A serine stood out in the binding site of this target, a periplasmic heavy metal sensor from Marinomonas. It sat in a loop that ran along the binder's first helix, where it took part in both packing and hydrogen bonds. The binder was a helical miniprotein of 94 residues. Nothing was measured in a lab: every structure and outcome here was a computed prediction.

Target sequence: MTTLNAKRYKKSALALVAAAAVTMASTSFAAGSAQAPVKSMDPYSEQALDRMAAELKLDAITKKKAGKLFAEAREDRQDVIEDLQELRKPMMQLNPVDKDYVDQVADLSEKRSDLMQTLEVQQAKTTHEFYALLTPQQVQLMQDRRK

Starting binder: KTREEYFLEDFEKGLREIIEASGEPVSEELLEAFDRAKEDAKDVADAKAAGDSSALSSSLSSLSSSISSFVSSYDNGFEYKIMMMQGVLFYVYF

Backbone model:
């Protein structure tokens, strides 16, 4: 579960704002997919950005650009998580007595591995673009905190 | 407040956010897993502060396992683990 499904369900929720109130009340899609309940541990949260901006002394323009970057990162991550979630049912439905079982495991495992790789690449891209917003002094501060 | 103090507070808050999002009753088993995950997060923070790469590697592995145990009963458990571990790795390496 990932990108397609977040885009599809988010647009459905946005396009059906009046109907979405009823849908969100009755479906796990809105609760489980569209919202990241682990906000306090999200490196791309508004709280994380506020702390980073204070620590690095980001000016208002740079902080706003980073905020947009982080919001895009959250959306992209959500899309991959939704694609990973869609693999859950097929994975659970595998039956070891099927003569195609090993091939089915290999196929789903490859799809899951590709999605995990996508998450890693997305994180690397967001990190690179964030560093590109920083002055050399701010980059040094980031690198010092890594020690 | 230090980065370490923020990390440990945010980590516990993340576990509580998962419990609240699930809406399920809090069993004694879940509370034990909650406490184990908190202890493992502290070990990660201690290993990072000490600059001990061997302790850091083993504590991260233990934390990954205890988060898995904590979320094991949730339908969204795998997704919750991804989110929690992103935060941990960000703290350790960024």
């Amino acid at each position: 579960m990932t990108t397609l499904n977040a885009k599809r369900y988010k647009k459905s929720a946005l396009a059906l704002v009046a109907a979405a109130a009823v849908t969100m009340a009755s479906t796990s899609f809105a609760a489980g997919s569209a919202q990241a309940p682990v906000k306090s541990m999200d490196p791309y949260s508004e709280q994380a950005l506020d702390r980073m901006a204070a620590e690095l002394k980001l000016d208002a323009i740079t902080k706003k650009k980073a905020g947009k970057l982080f919001a895009e990162a959250r959306e992209d991550r959500q899309d991959v998580i939704e694609d990973l979630q869609e693999l859950r049912k097929p994975m659970m439905q595998l039956n070891p007595v099927d003569k195609d079982y090993v091939d089915q495991v290999a196929d789903l495992s490859e799809k899951r591995s590709d999605l995990m790789q996508t998450l890693e690449v997305q994180q690397a891209k967001t990190t690179h673009e964030f560093y590109a917003l920083l002055t050399p002094q701010q980059v040094q501060l980031m690198q010092d905190r890594r020690k | 407040k230090t980065r370490e103090e923020y990390f440990l507070e945010d980590f516990e808050k993340g576990l509580r956010e998962i419990i609240e999002a699930s809406g399920e009753p809090v069993s004694e088993e879940l509370l034990e897993a909650f406490d184990r995950a908190k202890e493992d997060a502290k070990d990660v923070a201690d290993a990072k502060a000490a600059g001990d790469s061997s302790a850091l590697s083993s504590s991260l592995s233990s934390l990954s396992s205890s988060i898995s145990s904590f979320v094991s009963s949730y339908d969204n458990g795998f997704e919750y683990k991804i989110m929690m571990m992103q935060g941990v790795l960000f703290y350790v390496y960024f």

At the start, binder helix 1 followed the target loop around that serine, Ser40, while helix 4 touched the same loop and the neighbouring target helices. Each trial made substitutions in the parent, the best design so far, and was compared with it. Residues belong to the binder unless marked as the target's.

## Trial 1

Asp10Tyr + Glu17Gln ranked lower than the parent. In helix 1, Asp10 had formed a salt bridge with target Arg51 and a hydrogen bond with target Gln47. Tyrosine packed against the arginine but made neither bond. Since Gln17 kept the glutamate's hydrogen bonds to the target loop, position 10 was the likelier cause.

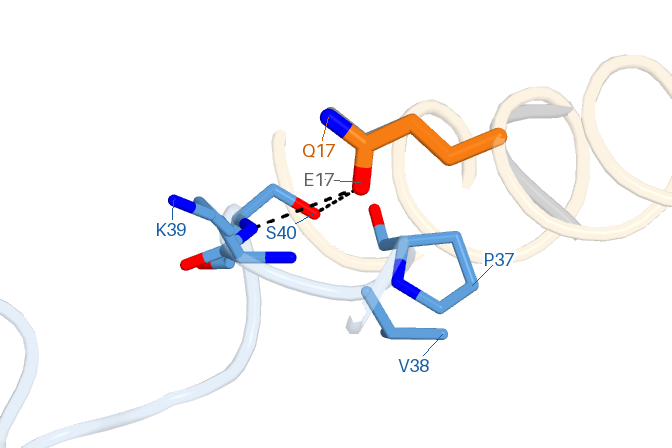
Glu17Gln beside target Lys39 and Ser40, with the old side chain gray, the new one orange and target residues blue. Each close-up shows one of several predicted models, with close polar atoms joined by dashes; some don't hold up in repeat predictions, and the text doesn't count them.

## Trial 2

Gly87Val + Phe90Val, both in helix 4, underperformed in silico. Val87 rested on target Met41, which glycine had only grazed, while Val90 kept target Pro43 but exchanged target Met52 for Tyr44 and Gln123. The binder shifted, perhaps because bulk was added at one close approach and removed at another.

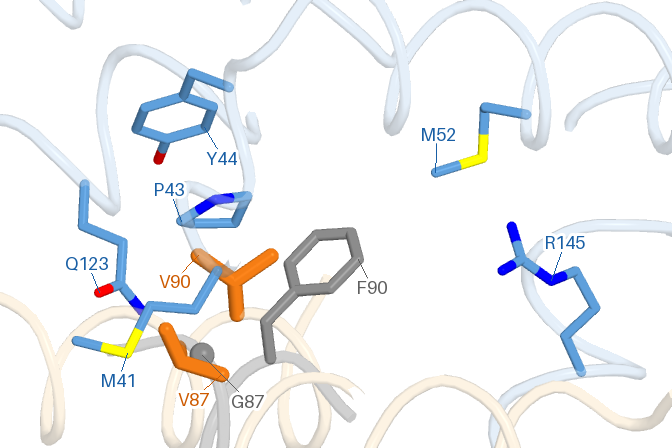
Gly87Val + Phe90Val among target Met41, Pro43, Tyr44 and Met52.

## Trial 3

Glu17Trp + Asp75Asn + Glu79Asp ranked far lower. In the parent, Glu17 had bonded to the target loop, the Asp75 backbone had bonded to target Arg88, and Glu79 had lain against target Ile81. The variant could not be placed reliably, so its contacts offered no explanation.

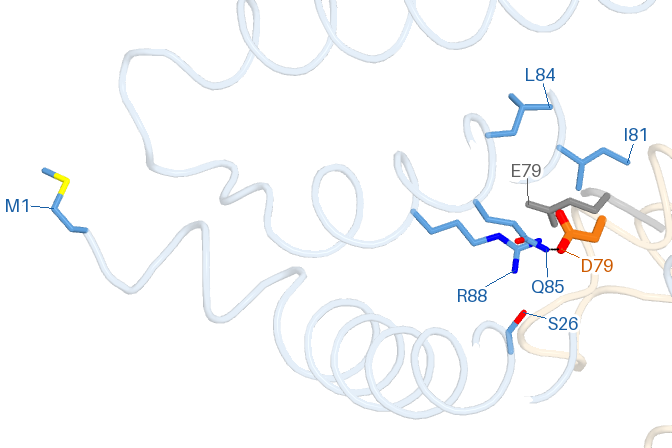
Glu79Asp with target Ile81, Gln85 and Arg88.

## Trial 4

Glu79Asp + Gly87Glu was expected to hurt greatly. The modelled placement was again uncertain. A shorter side chain at 79 may have reached target Ile81 poorly, and glutamate at 87 may have crowded target Met41 and Pro43, but neither effect was isolated.

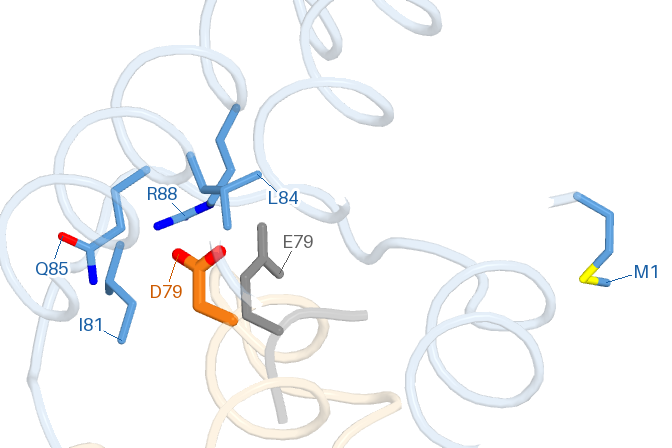
Glu79Asp near target Ile81, Leu84 and Gln85.

## Trial 5

Tyr80Val + Met83Lys + Tyr93Asp underperformed the parent in silico. Val80 still touched target Pro37, and Asp93 kept the backbone bond to target Arg146. Met83 had nestled among target Ala36, Val38, Asp42 and Arg77. Lysine kept only Val38 and Arg77 of that group and brought positive charge beside the arginine, a plausible reason the binder shifted.

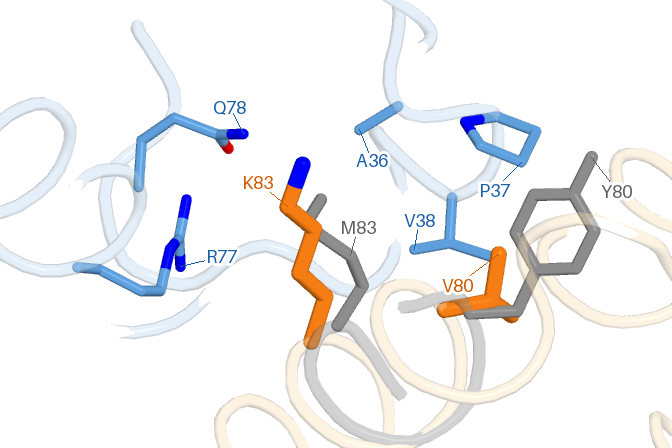
Tyr80Val + Met83Lys beside target Pro37, Val38 and Arg77.

## Trial 6

Glu17Ala + Val88Ile ranked about level with the parent and was not kept. Alanine gave up the hydrogen bonds to target Lys39 and Ser40 and met target Pro37 in a shifted pose. Position 88 still only brushed target Met41. The Glu17 bonds therefore seemed replaceable, at least here.

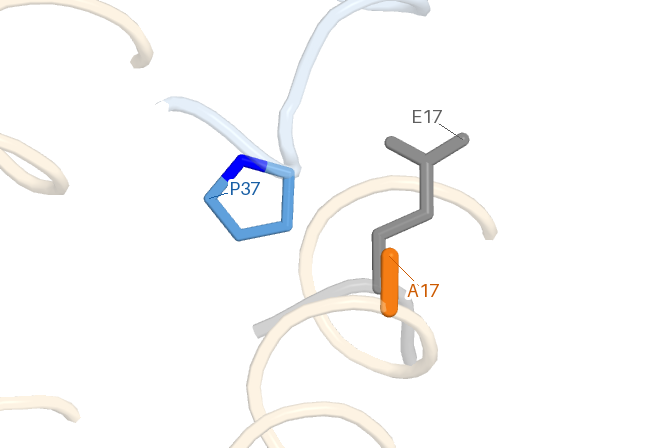
Glu17Ala next to target Pro37.

## Trial 7

Asn76Leu + Met84Pro + Phe94Leu ranked lower. Leu76 gained a backbone bond to target Arg88, and Leu94 stayed against target Thr127. Met84 had covered target Val38 and Met41, whereas proline reached only the valine. Proline also lacks a backbone amide hydrogen, so it may have distorted helix 4.

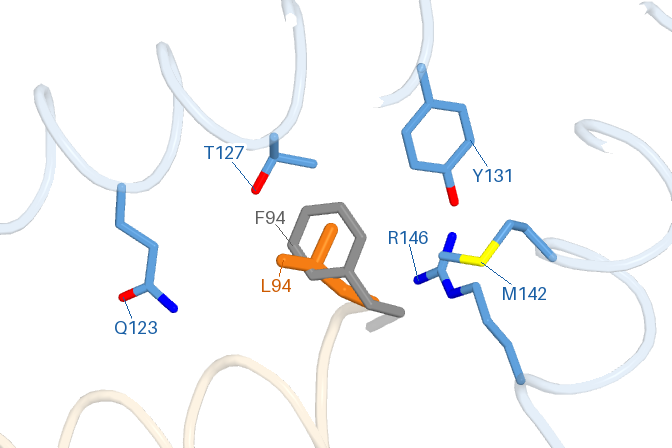
Phe94Leu near target Thr127, Tyr131 and Met142.

## Trial 8

Asp10Glu + Phe78Tyr was expected to hurt. Tyr78 kept the packing against target Leu84 and added a hydrogen bond to target Arg112. Glu10, however, lost the bonds to target Arg51 and Gln47 as the binder moved. With its charge unchanged, this suggested that side-chain length mattered at position 10.

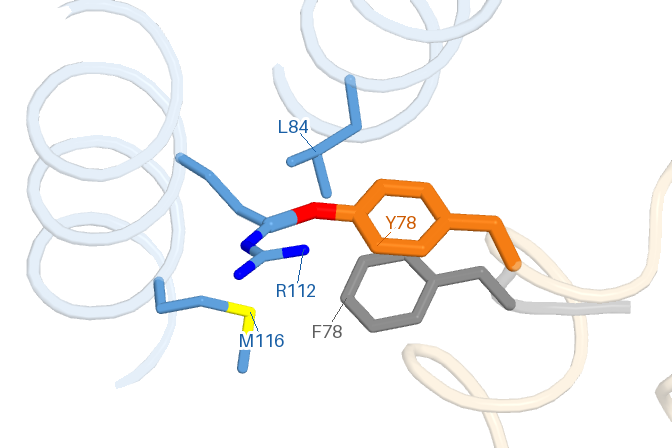
Phe78Tyr with target Leu84, Arg112 and Met116.

## Trial 9

Asp10Tyr + Met83Ser underperformed by a wide margin in silico. Tyr10 again lost the salt bridge to target Arg51. Ser83 touched target Val38 and bonded to its backbone, but no longer reached target Ala36, Asp42 or Arg77. Losses on both helices together may explain the size of the drop.

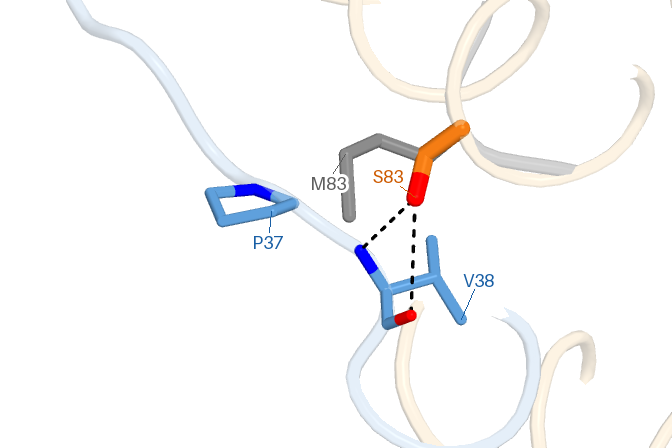
Met83Ser beside target Pro37 and Val38.

## Trial 10

With Phe90Leu + Tyr93Leu, the design ranked lower. Position 93 retained its backbone bond to target Arg146. Leu90 touched target Pro43 but, like valine before it, lost target Met52, and packing elsewhere on helix 4 fell away. The aromatic ring probably spanned this nonpolar patch better.

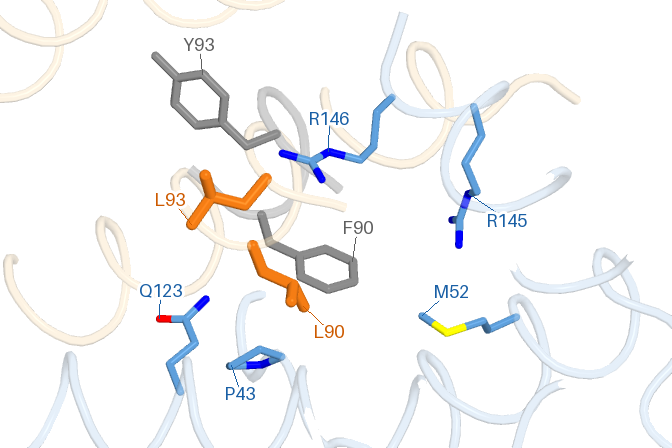
Phe90Leu + Tyr93Leu among target Pro43, Met52 and Arg146.

## Trial 11

Arg36Glu + Phe78Glu ranked higher and became the parent. Phe78 had leaned on target Leu84, whereas glutamate formed a salt bridge with target Arg112. The Gly87 backbone also gained a hydrogen bond to that of target Met41. Position 36 in helix 2 had no lasting target contact, so the new charge pair was the likelier contributor, though it was not tested alone.

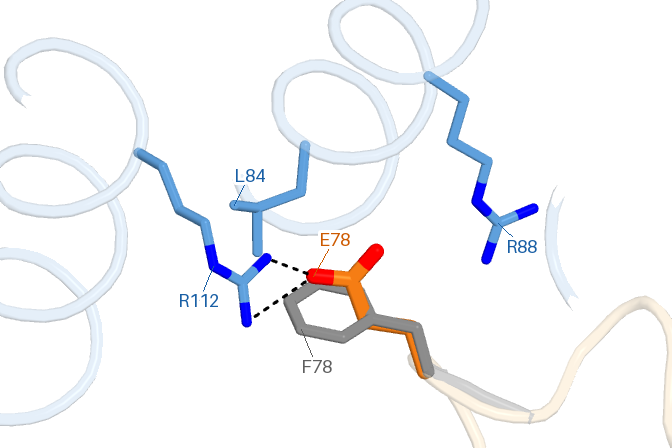
Phe78Glu with target Leu84, Arg88 and Arg112.

## Trial 12

Lys1Pro + Leu89Gln outperformed the parent in silico and was carried forward. Leu89 had only grazed target Gln123, and neither new residue held a target contact. The binder shifted, bringing Met83 against target Pro37 and Ile81 while other contacts lapsed. These exchanges did not clearly explain the gain.

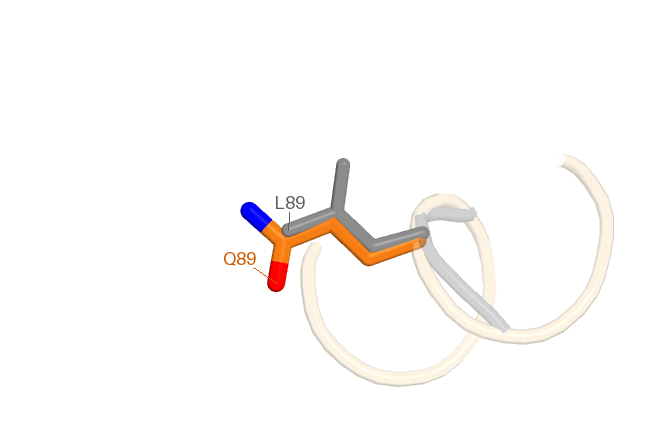
Leu89Gln, with no target residue near enough to be drawn.

## Trial 13

Phe11Gln + Ile19Met, both in helix 1, ranked lower. Gln11 still touched target Met41, and position 19 stayed off the interface. The binder moved, however, and Asp10 and Gly14 lost their backbone bonds to target Ser40. A polar amide may have suited the target's methionine less well than a nonpolar side chain.

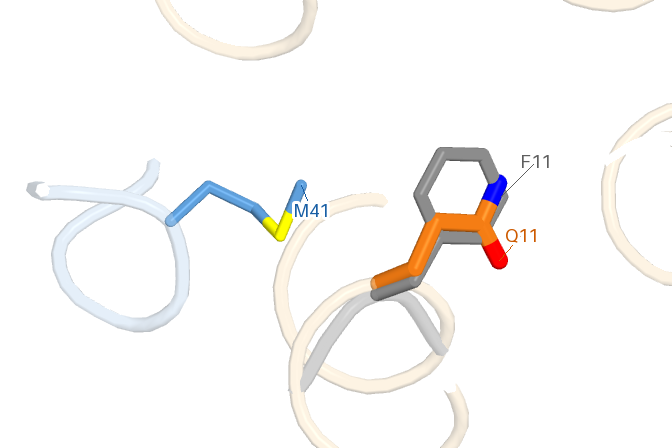
Phe11Gln beside target Met41.

## Trial 14

Arg16Ile + Glu28Ala + Leu31Tyr left the ranking essentially unchanged, and the parent stayed. None of these positions had engaged the target consistently. Tyr31 in helix 2 now reached target Val17, but this added contact outside the main site brought no predicted benefit.

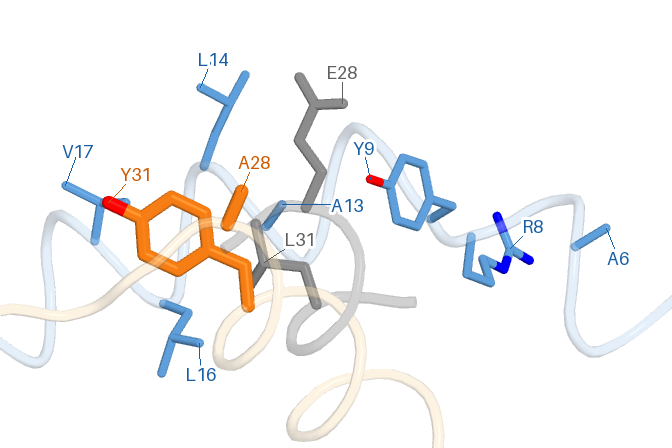
Glu28Ala + Leu31Tyr near target Tyr9, Ala13 and Val17.

## Trial 15

Glu17Val + Val26Ile was expected to hurt. Val17 lost the hydrogen bonds to target Lys39 and Ser40 and scarcely met target Pro37, while loop position 26 stayed out of contact. Alanine had shed the same bonds without penalty in an earlier parent, so valine's weaker helix preference, or the accompanying substitution, may have been responsible.

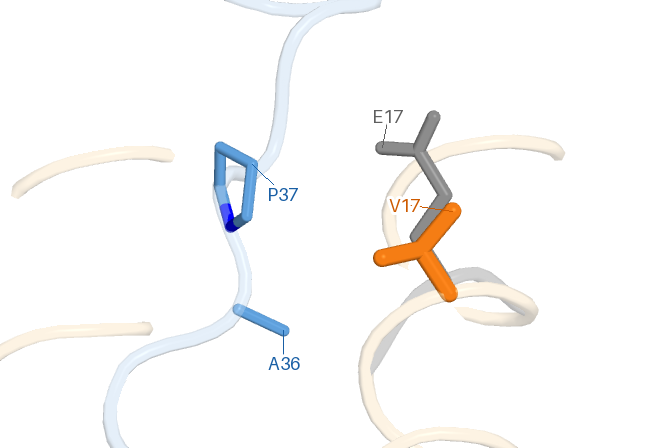
Glu17Val next to target Ala36 and Pro37.

## Trial 16

Phe11Val + Lys13Glu + Ser73Asn ranked higher and became the parent. Val11 kept a nonpolar contact with target Met41, Glu13 settled against target Ser40, which lysine had only brushed, and Asn73 stayed off the interface. In the shifted pose, Glu79 regained a hydrogen bond to target Gln85 and Ile82 returned to target Leu119. No single substitution could be credited.

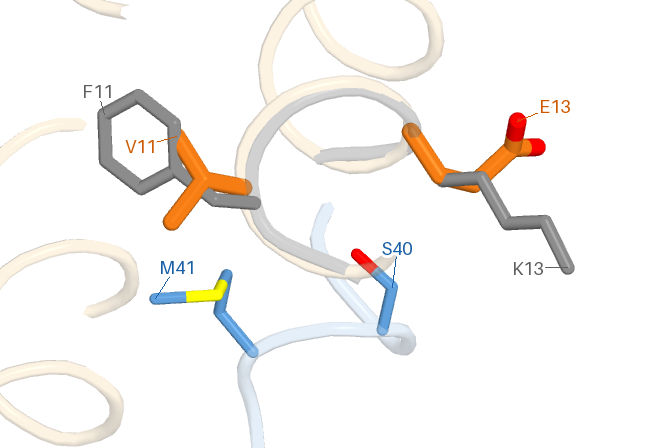
Phe11Val + Lys13Glu beside target Ser40 and Met41.

## Trial 17

Ala21Trp + Glu79Val + Met84Trp underperformed severely in silico. Ala21 had lain near target Pro37, Glu79 had met target Ile81 and Gln85, and Met84 had covered target Val38 and Met41. No trustworthy arrangement emerged, so crowding of the target loop by the tryptophans remained only a possibility.

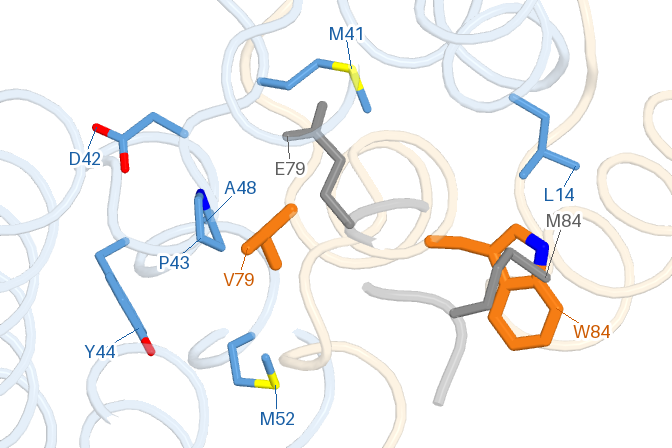
Glu79Val + Met84Trp with target Met41, Asp42, Pro43 and Tyr44.

## What the predictions favored

The best design came from trial 16 and ranked far higher than the start. It carried Lys1Pro + Phe11Val + Lys13Glu + Arg36Glu + Ser73Asn + Phe78Glu + Leu89Gln, and its interface was predicted with confidence.

Final binder: PTREEYFLEDVEEGLREIIEASGEPVSEELLEAFDEAKEDAKDVADAKAAGDSSALSSSLSSLSSSISSFVSNYDNGEEYKIMMMQGVQFYVYF

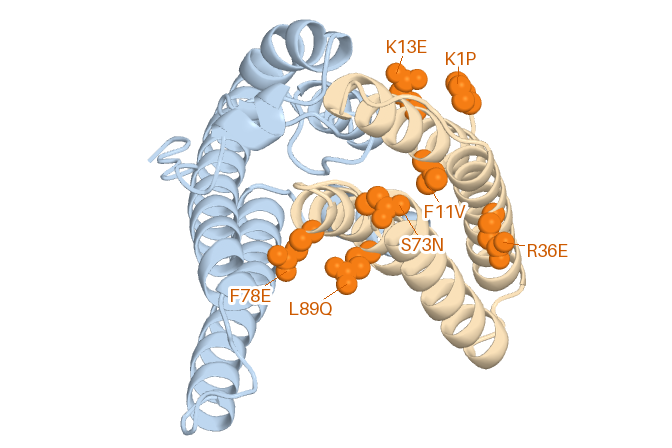
The final complex, with the target pale blue, the binder pale orange and side chains that differ from the start as orange spheres.

Because substitutions always came in groups, the preferences at single positions remained inferences. On helix 1, the predictions favored a short acidic side chain at 10 for target Arg51 and a nonpolar one at 11 for target Met41. Position 17 accepted either hydrogen-bonding glutamate or small alanine.

On helix 4, they favored glutamate at 78 for target Arg112 and at 79 for target Ile81 and Gln85. Flexible methionines at 83 and 84 fitted around target Val38, glycine at 87 allowed a close backbone approach to target Met41, and phenylalanine at 90 spanned target Pro43 and Met52.

The changes to avoid were those seen in lower-ranked designs: replacing Asp10 or Glu79, putting a positive or very short side chain at 83, placing proline or tryptophan at 84, enlarging Gly87, and shrinking Phe90.